Designing an antibody against a DUF424 protein

The target was a DUF424 domain-containing protein from Thermoprotei: MVSSKREGKLYLKVMEVDDGTGIKTVIAICDAELLGKTFREGDKVLAINEEFFKGDLVDTDEVMPYLERAYTALIVGERAVSLALELGLIHPDAIFKISGIPYAQIVRM

The starting antibody Fv was: VH: QVQLVQSGAEVKKPGASVKVSCKAFGYTFTFFIMHWVRQAPGQGLEWVGWINPVLVVTNYAQKFQGRVTMTRDTSISTAYMELSRLRSDDTAVYYCARSLGFSVPGAIWGQGTMVTVSS VL: DIQMTQSPSSVSASVGDRVTIACRASESIGKNLNWYQQRPGKAPQLLIYAASKLQSGVPSRFSGSGSGTDFTLTINSLQPEDFATYYCQQYSGIPSTFGGGTKLEIK

Predicted complex (target, then binder):
């Protein structure tokens, strides 16, 4: 039984960005409990700010179609990164960590 | 129309700090990595580091750790590189360079900022 | 750190020649390699990314090849505006590193 409305969930935000050649769809995904947090490791900072990451609160299976279609994705957290790995959308060597928090970026050029 | 415009040349004494700016035009600033690369007079290119302006994640070459800070102001689409405790061998042209997507560096370059460190 | 070794350090060639420039990585970098042209007093410009992909607006006489540790930039039918210094860059590892450069002089 989920003990909080955020347990096991992700935030999914869909955006349109101009890369200089046209408008592209970009998504930001983070594990729900990470929203608004900042992690530091020496001089490195990982900030999961609400302006860019607070979207719809969704289950992991609801994110799959968006991950598969996005021009690029910013993915933060163990659940979000594990999903992208399972879908074959990122290589394990492309995952970075700050204070034990994994993150990755997907680019479909 | 896509371009990066950097702040003007700086002359500094050893021990001082310098902060170079890089203003972005013609694209969505927060979704591309900004790299910083320097070139000492008559020398090759040297990577300093990058910033992901959305995540506020930075990565610096080890030789600059503790002396360099990369920041940004998304409201004016501007990236910054600050280098402290300057010494004469920091004399170089400093470039900002935007990524292609999130993984390929060096797609678009600023015009460069000469930083001269002399006593 | 991944060391990038460029050769030759300089080359003189005539207009119309075919010129090749080599870049070798100290460990495998896959296809994570860019080529740049830098004219005197100017910022570098991207020519080739991902080892072999031509950047928009770059003339088709430029091409790149290679994977792993050995890479080449080829200029077919050298033009007077190709007088410049050329750099390779790897972005597989941190720190990203550049080759030492190849200065191309037109006879």
């Amino acid at each position: 039984m989920v003990s909080s409305k955020r347990e096991g969930k992700l935030y999914l935000k869909v955006m349109e960005v101009d890369d200089g050649t046209g408008i592209k769809t970009v998504i930001a995904i983070c594990d729900a409990e990470l929203l608004g947090k900042t992690f530091r490791e020496g001089d490195k900072v990982l900030a999961i700010n609400e302006e860019f990451f607070k979207g719809d609160l969704v289950d992991t299976d609801e994110v799959m179609p968006y991950l598969e279609r996005a021009y690029t994705a910013l993915i933060v957290g163990e659940r979000a990164v594990s999903l992208a790995l399972e879908l074959g959308l990122i290589h394990p060597d492309a995952i970075f960590k700050i204070s034990g928090i994994p993150y990755a970026q997907i680019v479909r050029m | 129309q896509v371009q990066l415009v950097q702040s003007g040349a700086e002359v500094k004494k050893p021990g001082a700090s310098v902060k170079v700016s890089c203003k972005a035009f013609g694209y969505t600033f927060t979704f591309f990595i900004m790299h910083w690369v320097r070139q000492a007079p008559g020398q090759g290119l040297e990577w300093v580091g990058w910033i992901n302006p959305v995540l506020v994640v930075t990565n610096y070459a080890q030789k600059f750790q503790g002396r360099v800070t990369m920041t940004r102001d998304t409201s004016i689409s501007t990236a910054y590189m600050e280098l402290s405790r300057l010494r004469s061998d920091d004399t170089a042209v400093y470039y900002c360079a935007r990524s292609l997507g999130f993984s390929v560096p060096g797609a678009i370059w600023g015009q460069g900022t000469m930083v001269t460190v002399s006593s | 750190d991944i060391q990038m070794t460029q050769s030759p350090s300089s080359v003189s060639a005539s207009v119309g020649d075919r010129v090749t420039i080599a870049c070798r990585a100290s460990e495998s970098i896959g296809k994570n390699l860019n080529w740049y042209q830098q004219r005197p007093g100017k910022a570098p410009q991207l020519l080739i990314y991902a080892a072999s992909k031509l950047q928009s607006g770059v003339p088709s006489r430029f091409s790149g090849s290679g994977s792993g540790t050995d890479f080449t930039l080829t200029i077919n039918s050298l033009q007077p505006e190709d007088f410049a210094t050329y750099y390779c860059q790897q972005y597989s590892g941190i720190p990203s590193t550049f080759g030492g450069g190849t200065k191309l002089e037109i006879k």

The structures here were modeled, and every binding effect is a prediction drawn from them rather than a measurement.

Round 1. The first mutations were H:Y27->H + H:T28->Y + H:V57->F (H: and L: mark the antibody's sequentially numbered chains; target residues have no prefix). H:Y27 had rested on D19, H:T28 had touched V17 and hydrogen-bonded to the D18 backbone, and H:V57 had met L46, I98 and Y103. Introducing the three decreased predicted affinity. No reliable pose emerged, leaving the cause unclear.

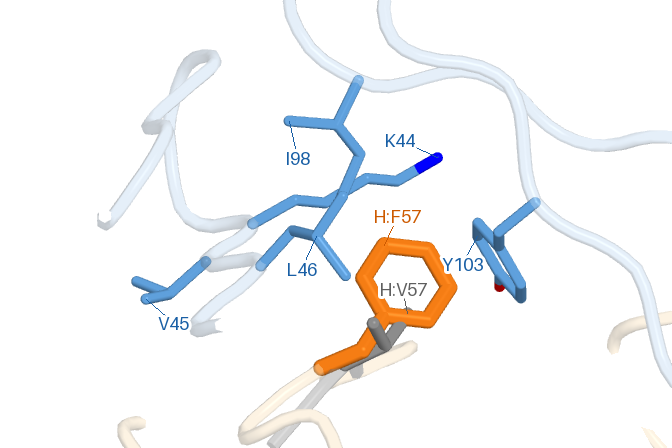
H:V57->F near L46, I98 and Y103, with the old side chain gray, the new one orange and target residues blue. Each close-up shows one of several predicted models, with close polar atoms joined by dashes; the discussion ignores those that don't recur across predictions.

Round 2. H:T28->Y + H:L55->T + H:S103->M again started from the original. H:L55 had nestled against L46, F53 and Y103, bonding backbone to backbone with A47, while H:S103 had grazed V107. There was reason to expect weaker binding. The complex could not be modeled confidently; H:Y28, shared with round 1, was a suspect but was never tested alone.

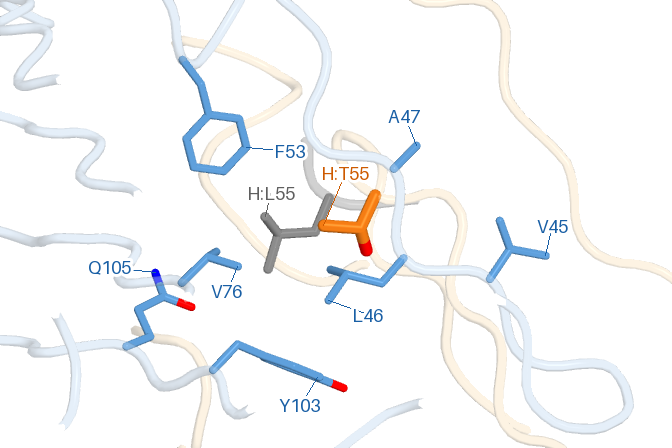
H:L55->T beside L46, F53 and Y103.

Round 3. H:T28->Y + H:N59->Q + H:F102->L replaced, among others, a ring lying on T72, Q105 and V107. H:N59 had only brushed K44. Following these mutations, predicted binding was reduced. The pose was again uncertain, perhaps because tyrosine disturbed the backbone pairing with D18.

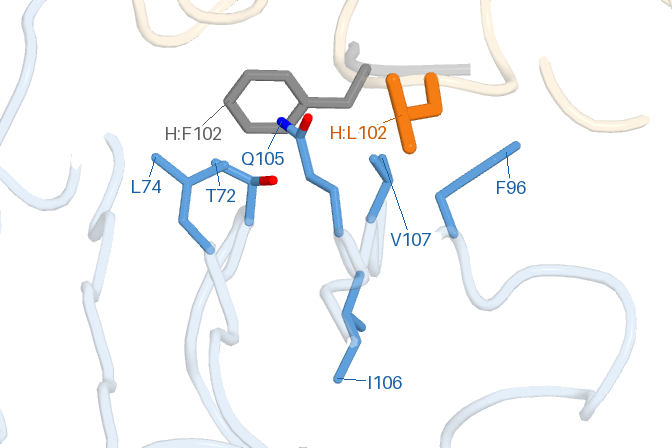
H:F102->L beside T72, Q105 and V107.

Round 4. Next came H:T30->V + H:I33->D + L:G93->Y. H:T30 had leaned on F52, H:I33 had skimmed Q105, and L:G93 had lacked a steady partner. Introducing them increased predicted affinity, making this the parent sequence for further mutations. H:V30 stayed on F52, the other two made no lasting target contact, and H:V54 gained F53. Nonpolar valine may have suited the F52 ring better, though its effect was not isolated.

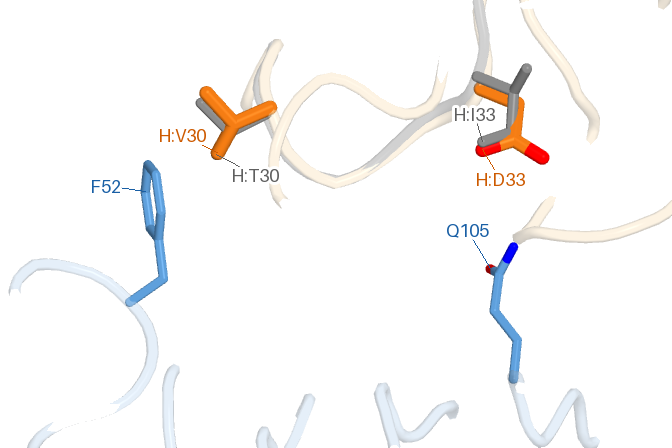
H:T30->V + H:I33->D with F52 and Q105.

Round 5. H:F31->P + H:R98->K + H:F102->T changed three interface residues. H:F31 had covered M15, V17, V26 and L74, H:R98 had hydrogen-bonded to the D19 backbone, and H:F102 had touched V26, T72, Q105 and V107. Binding was expected to be weaker. H:P31 kept only V17 and V26, and H:K98 lost the bond. New hydrogen bonds from H:T102 to T72 and Q105 apparently could not compensate.

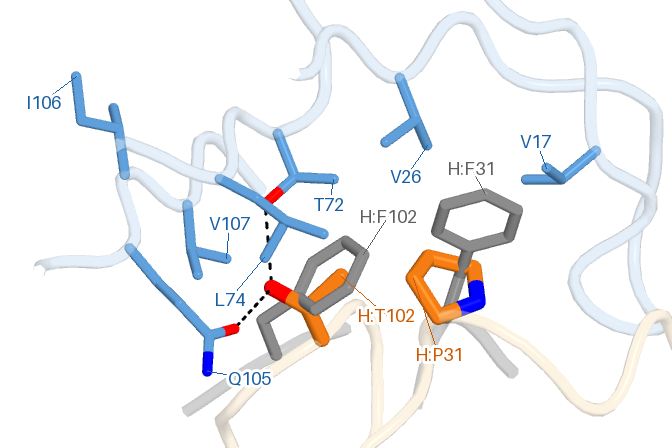
H:F102->T + H:F31->P with V17, V26, T72 and Q105.

Round 6. H:V57->T put a hydroxyl where valine had met L46, I98 and Y103. Following this mutation, modeled binding was enhanced, and it joined the parent sequence. Threonine kept L46 and Y103, while H:V104 gained M109 and H:V54 lost F53. A small, somewhat polar residue seemed to suit this spot, though the contacts did not show why.

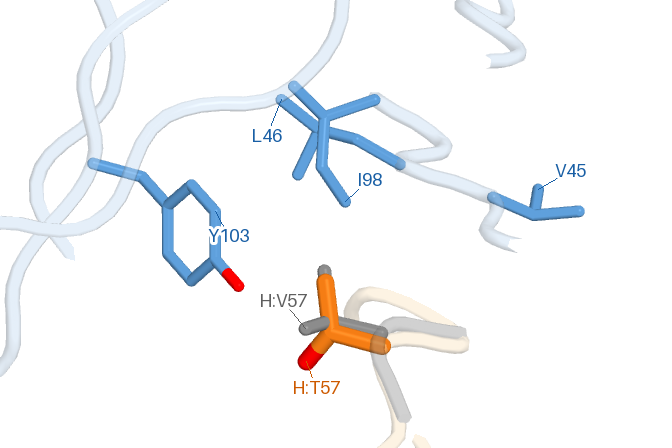
H:V57->T beside L46, I98 and Y103.

Round 7. H:L55->I + H:S103->Y + L:Y49->F altered the leucine on L46, F53 and Y103, the serine near V107 and a tyrosine resting on M109. Introducing them sharply decreased predicted affinity. H:I55 added L74, H:Y103 settled on V107 and new hydrogen bonds formed elsewhere, but L:F49 let go of M109 and H:F32 lost V17. Those losses, or isoleucine's branching close to the backbone, may have outweighed the gains.

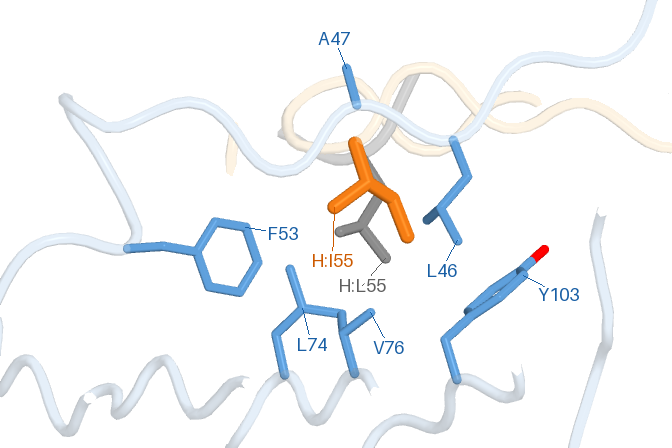
H:L55->I among L46, F53, L74 and Y103.

Round 8. Before H:V56->L + H:G101->N + H:F102->P, the valine had grazed V45 and A47, the glycine had held no steady contact, and the phenylalanine had covered T72, L74, Q105 and V107. There was reason to expect stronger binding, and all three were kept. H:L56 packed against A47, H:N101 brushed Y71, and H:P102 retained all but L74. Leucine's reach or proline's stiffening of the loop could have helped.

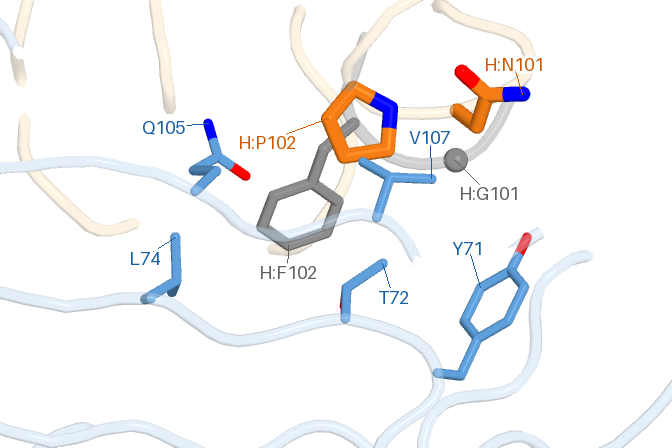
H:F102->P + H:G101->N with Y71, T72, Q105 and V107.

Round 9. H:V30->I + H:L55->N + H:T57->D changed the valine on F52 and two residues sharing L46 and Y103. Following the mutations, predicted binding was greatly reduced. The antibody took a different pose, with H:I30 on F96, Y103 and A104, H:N55 just reaching V107, and H:D57 disengaged. An amide and a charge were probably poor partners for the hydrophobic patch around L46.

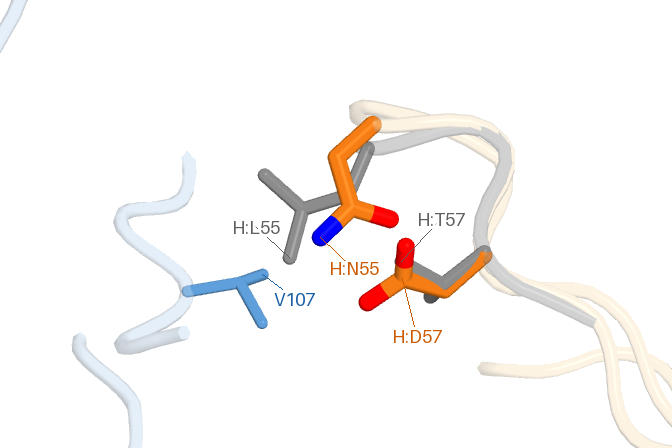
H:L55->N + H:T57->D with V107, the old binder overlaid on the new pose.

Round 10. The mutations were H:G26->Y + H:F31->M + H:N59->L. H:F31 had lain across M15, V17 and V26, while H:G26 had skimmed D18 and G20, and H:N59 had grazed K44. Introducing them decreased computed affinity substantially. The glancing contacts persisted, but H:M31 lost M15, suggesting that a flexible chain filled this surface less well than a ring.

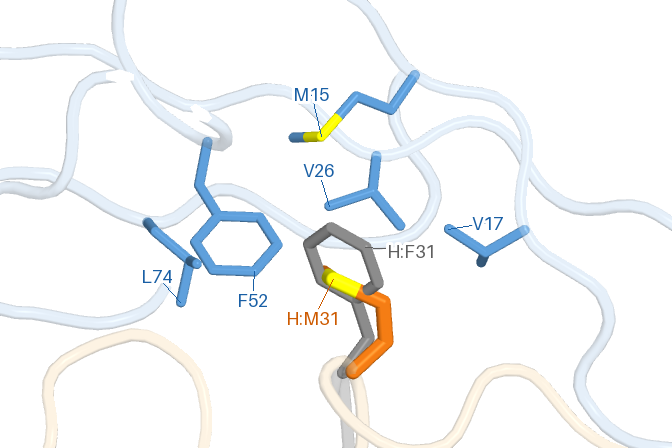
H:F31->M near M15, V17 and V26.

Round 11. In H:T28->D + H:V54->L + L:I94->L, the threonine had engaged V17 and D18, the valine had touched F52 and L74, and the isoleucine had lacked a stable contact. Binding was expected to be stronger, and this became the parent sequence. H:D28 kept the hydrogen bonds and also packed against D18, H:L54 added F53, and L:L94 reached F96. Broader hydrophobic coverage was a plausible reason.

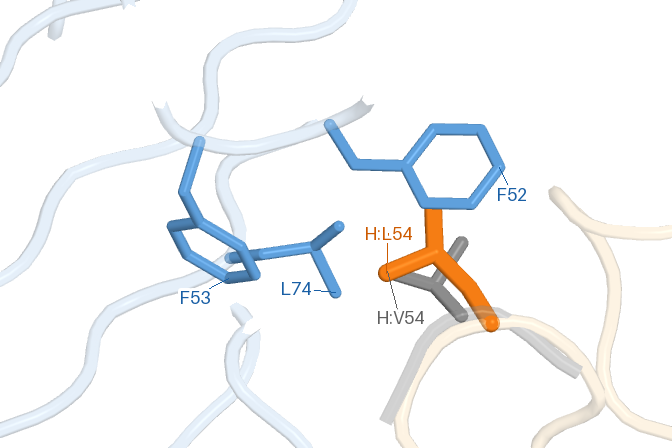
H:V54->L beside F52, F53 and L74.

Round 12. H:N101->F replaced an asparagine that now sat against V107. Following the swap, predicted binding was reduced. The ring touched both V107 and M109, and H:T57 gained a backbone hydrogen bond with V45, so the contacts did not explain the decline.

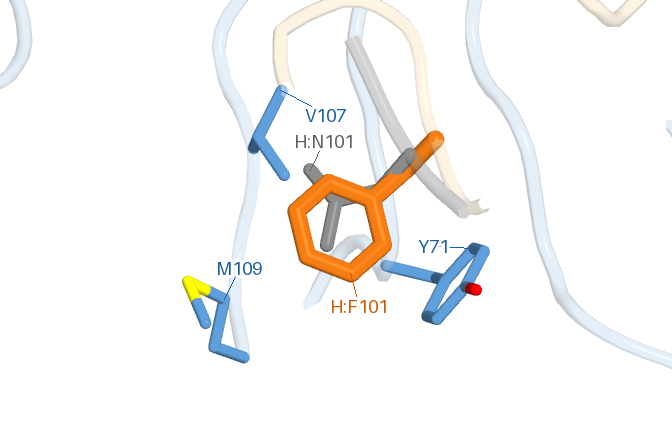
H:N101->F near Y71, V107 and M109.

Round 13. H:F31->W + H:T57->L + H:N101->A changed the ring on M15, V17, V26 and F52, the threonine on L46 and Y103, and the asparagine on V107. Introducing them greatly decreased predicted affinity. H:W31 found no new partners, H:L57 added I98, and H:A101 only brushed Y71 and V107. Losing the threonine favored in round 6 may have contributed, as may tryptophan's bulk or alanine's short reach.

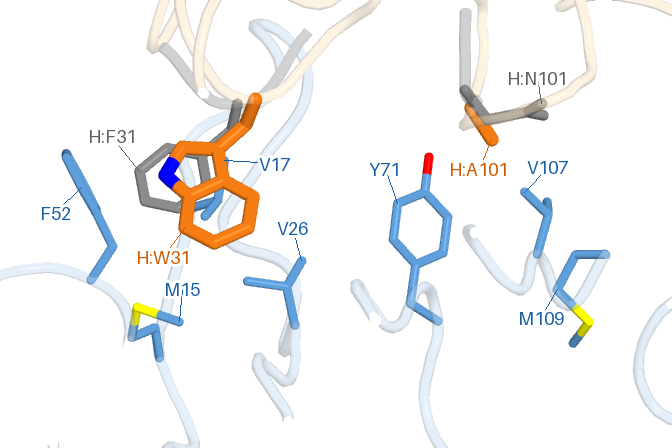
H:F31->W + H:N101->A with M15, V17, V26, F52 and V107.

Round 14. H:L55->W enlarged the residue seated on L46 and F53. There was reason to expect much weaker binding. Tryptophan kept those partners and the A47 backbone bond while adding L74, V76 and Y103. Since smaller and differently branched replacements had also appeared in losing designs, leucine's shape likely mattered more than extra contact.

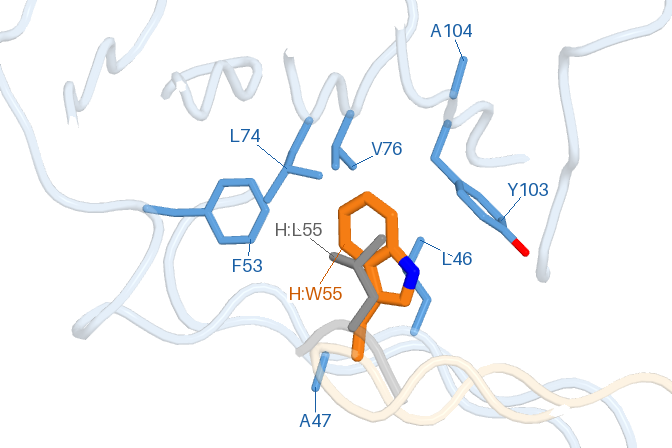
H:L55->W among L46, F53, L74, V76 and Y103.

Round 15. H:Y27->L + H:D28->E + H:N59->S altered the tyrosine on D19, the aspartate paired with D18 and an asparagine grazing F96. Following these mutations, modeled binding was severely reduced. No dependable pose remained, so a disturbed grip around D18 and D19 was only a possible explanation.

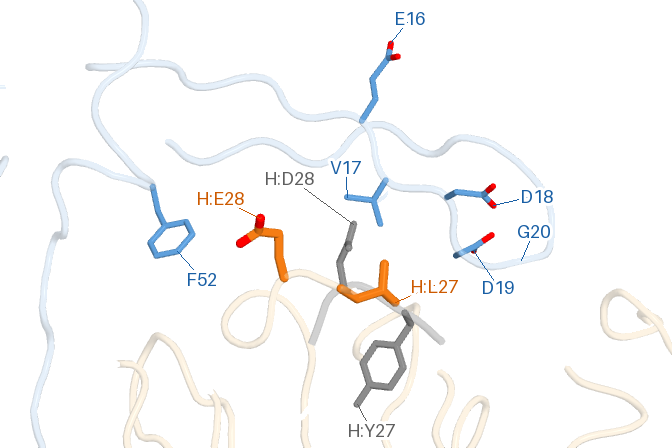
H:D28->E + H:Y27->L beside V17, D18 and D19.

Round 16. Before H:L54->I + H:N101->W + L:K53->L, the leucine had touched F52, F53 and L74, the asparagine had met V107, and the lysine had skimmed M109. Introducing the set decreased predicted affinity. H:I54 lost F53, H:W101 traded V107 for V26, Y71 and T72, and L:L53 made no steady contact. The loss of F53, or another aromatic residue at H:101, could have been responsible.

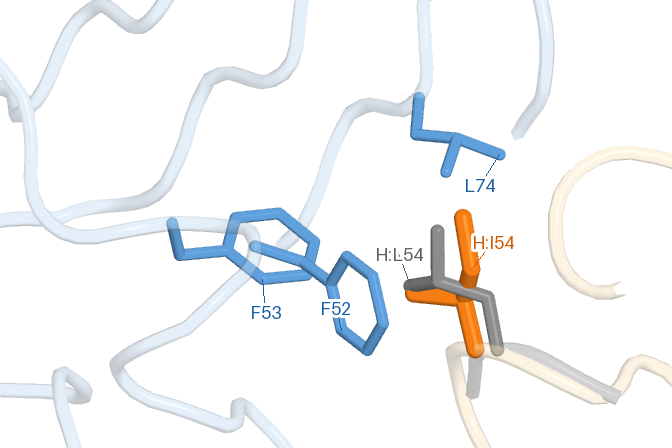
H:L54->I beside F52, F53 and L74.

Round 17. L:K53->L alone replaced the lysine at the edge of M109. Binding was expected to be about the same, and the parent sequence stayed. The faint contact vanished at little apparent cost, which pointed to the heavy-chain mutations as the problem in round 16.

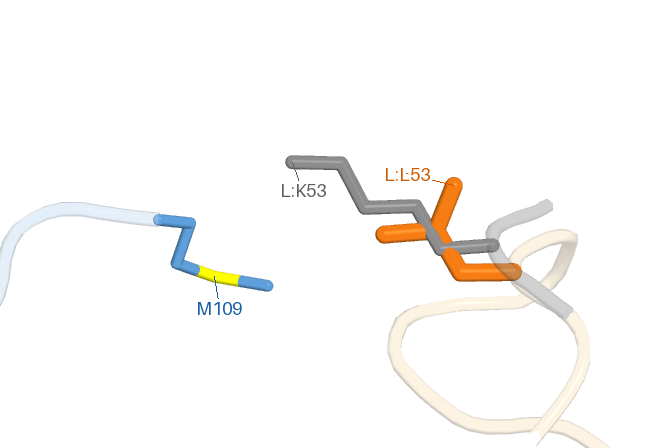
L:K53->L near M109.

The best design came from round 11 and also carried the mutations of rounds 4, 6 and 8: VH: QVQLVQSGAEVKKPGASVKVSCKAFGYDFVFFDMHWVRQAPGQGLEWVGWINPLLLTTNYAQKFQGRVTMTRDTSISTAYMELSRLRSDDTAVYYCARSLNPSVPGAIWGQGTMVTVSS VL: DIQMTQSPSSVSASVGDRVTIACRASESIGKNLNWYQQRPGKAPQLLIYAASKLQSGVPSRFSGSGSGTDFTLTINSLQPEDFATYYCQQYSYLPSTFGGGTKLEIK

It had a confidently modeled interface and was predicted to bind far better than the starting antibody.

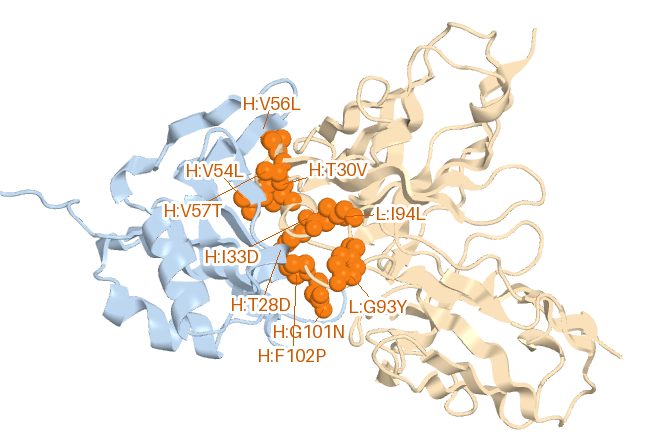
The final complex, with the target pale blue, the binder pale orange and side chains that differ from the start as orange spheres.

The predictions favored a binder that covered the target's hydrophobic strands and the helical F52 and F53, anchored by backbone hydrogen bonds to D18 and A47. In the first heavy-chain loop, that meant H:D28 against D18, H:V30 on F52 and the H:F31 ring across M15, V17 and V26, with H:Y27 and the third loop's H:R98 holding D19. The second loop did best with leucines at H:54, H:55 and H:56, followed by a small, neutral threonine at H:57. Compact H:N101 and H:P102 covered V107, while L:Y49 and L:L94 reached M109 and F96.

Single mutations gave the clearest guidance, favoring threonine over valine at H:57 and arguing against tryptophan at H:55 or phenylalanine at H:101. Combined mutations warned more tentatively against longer side chains at H:28, replacing H:F31, polar residues at H:55, and bulk or charge at H:57. Extra contacts often came with weaker predicted binding, so the fit of each side chain appeared to matter more than how much of the target it touched.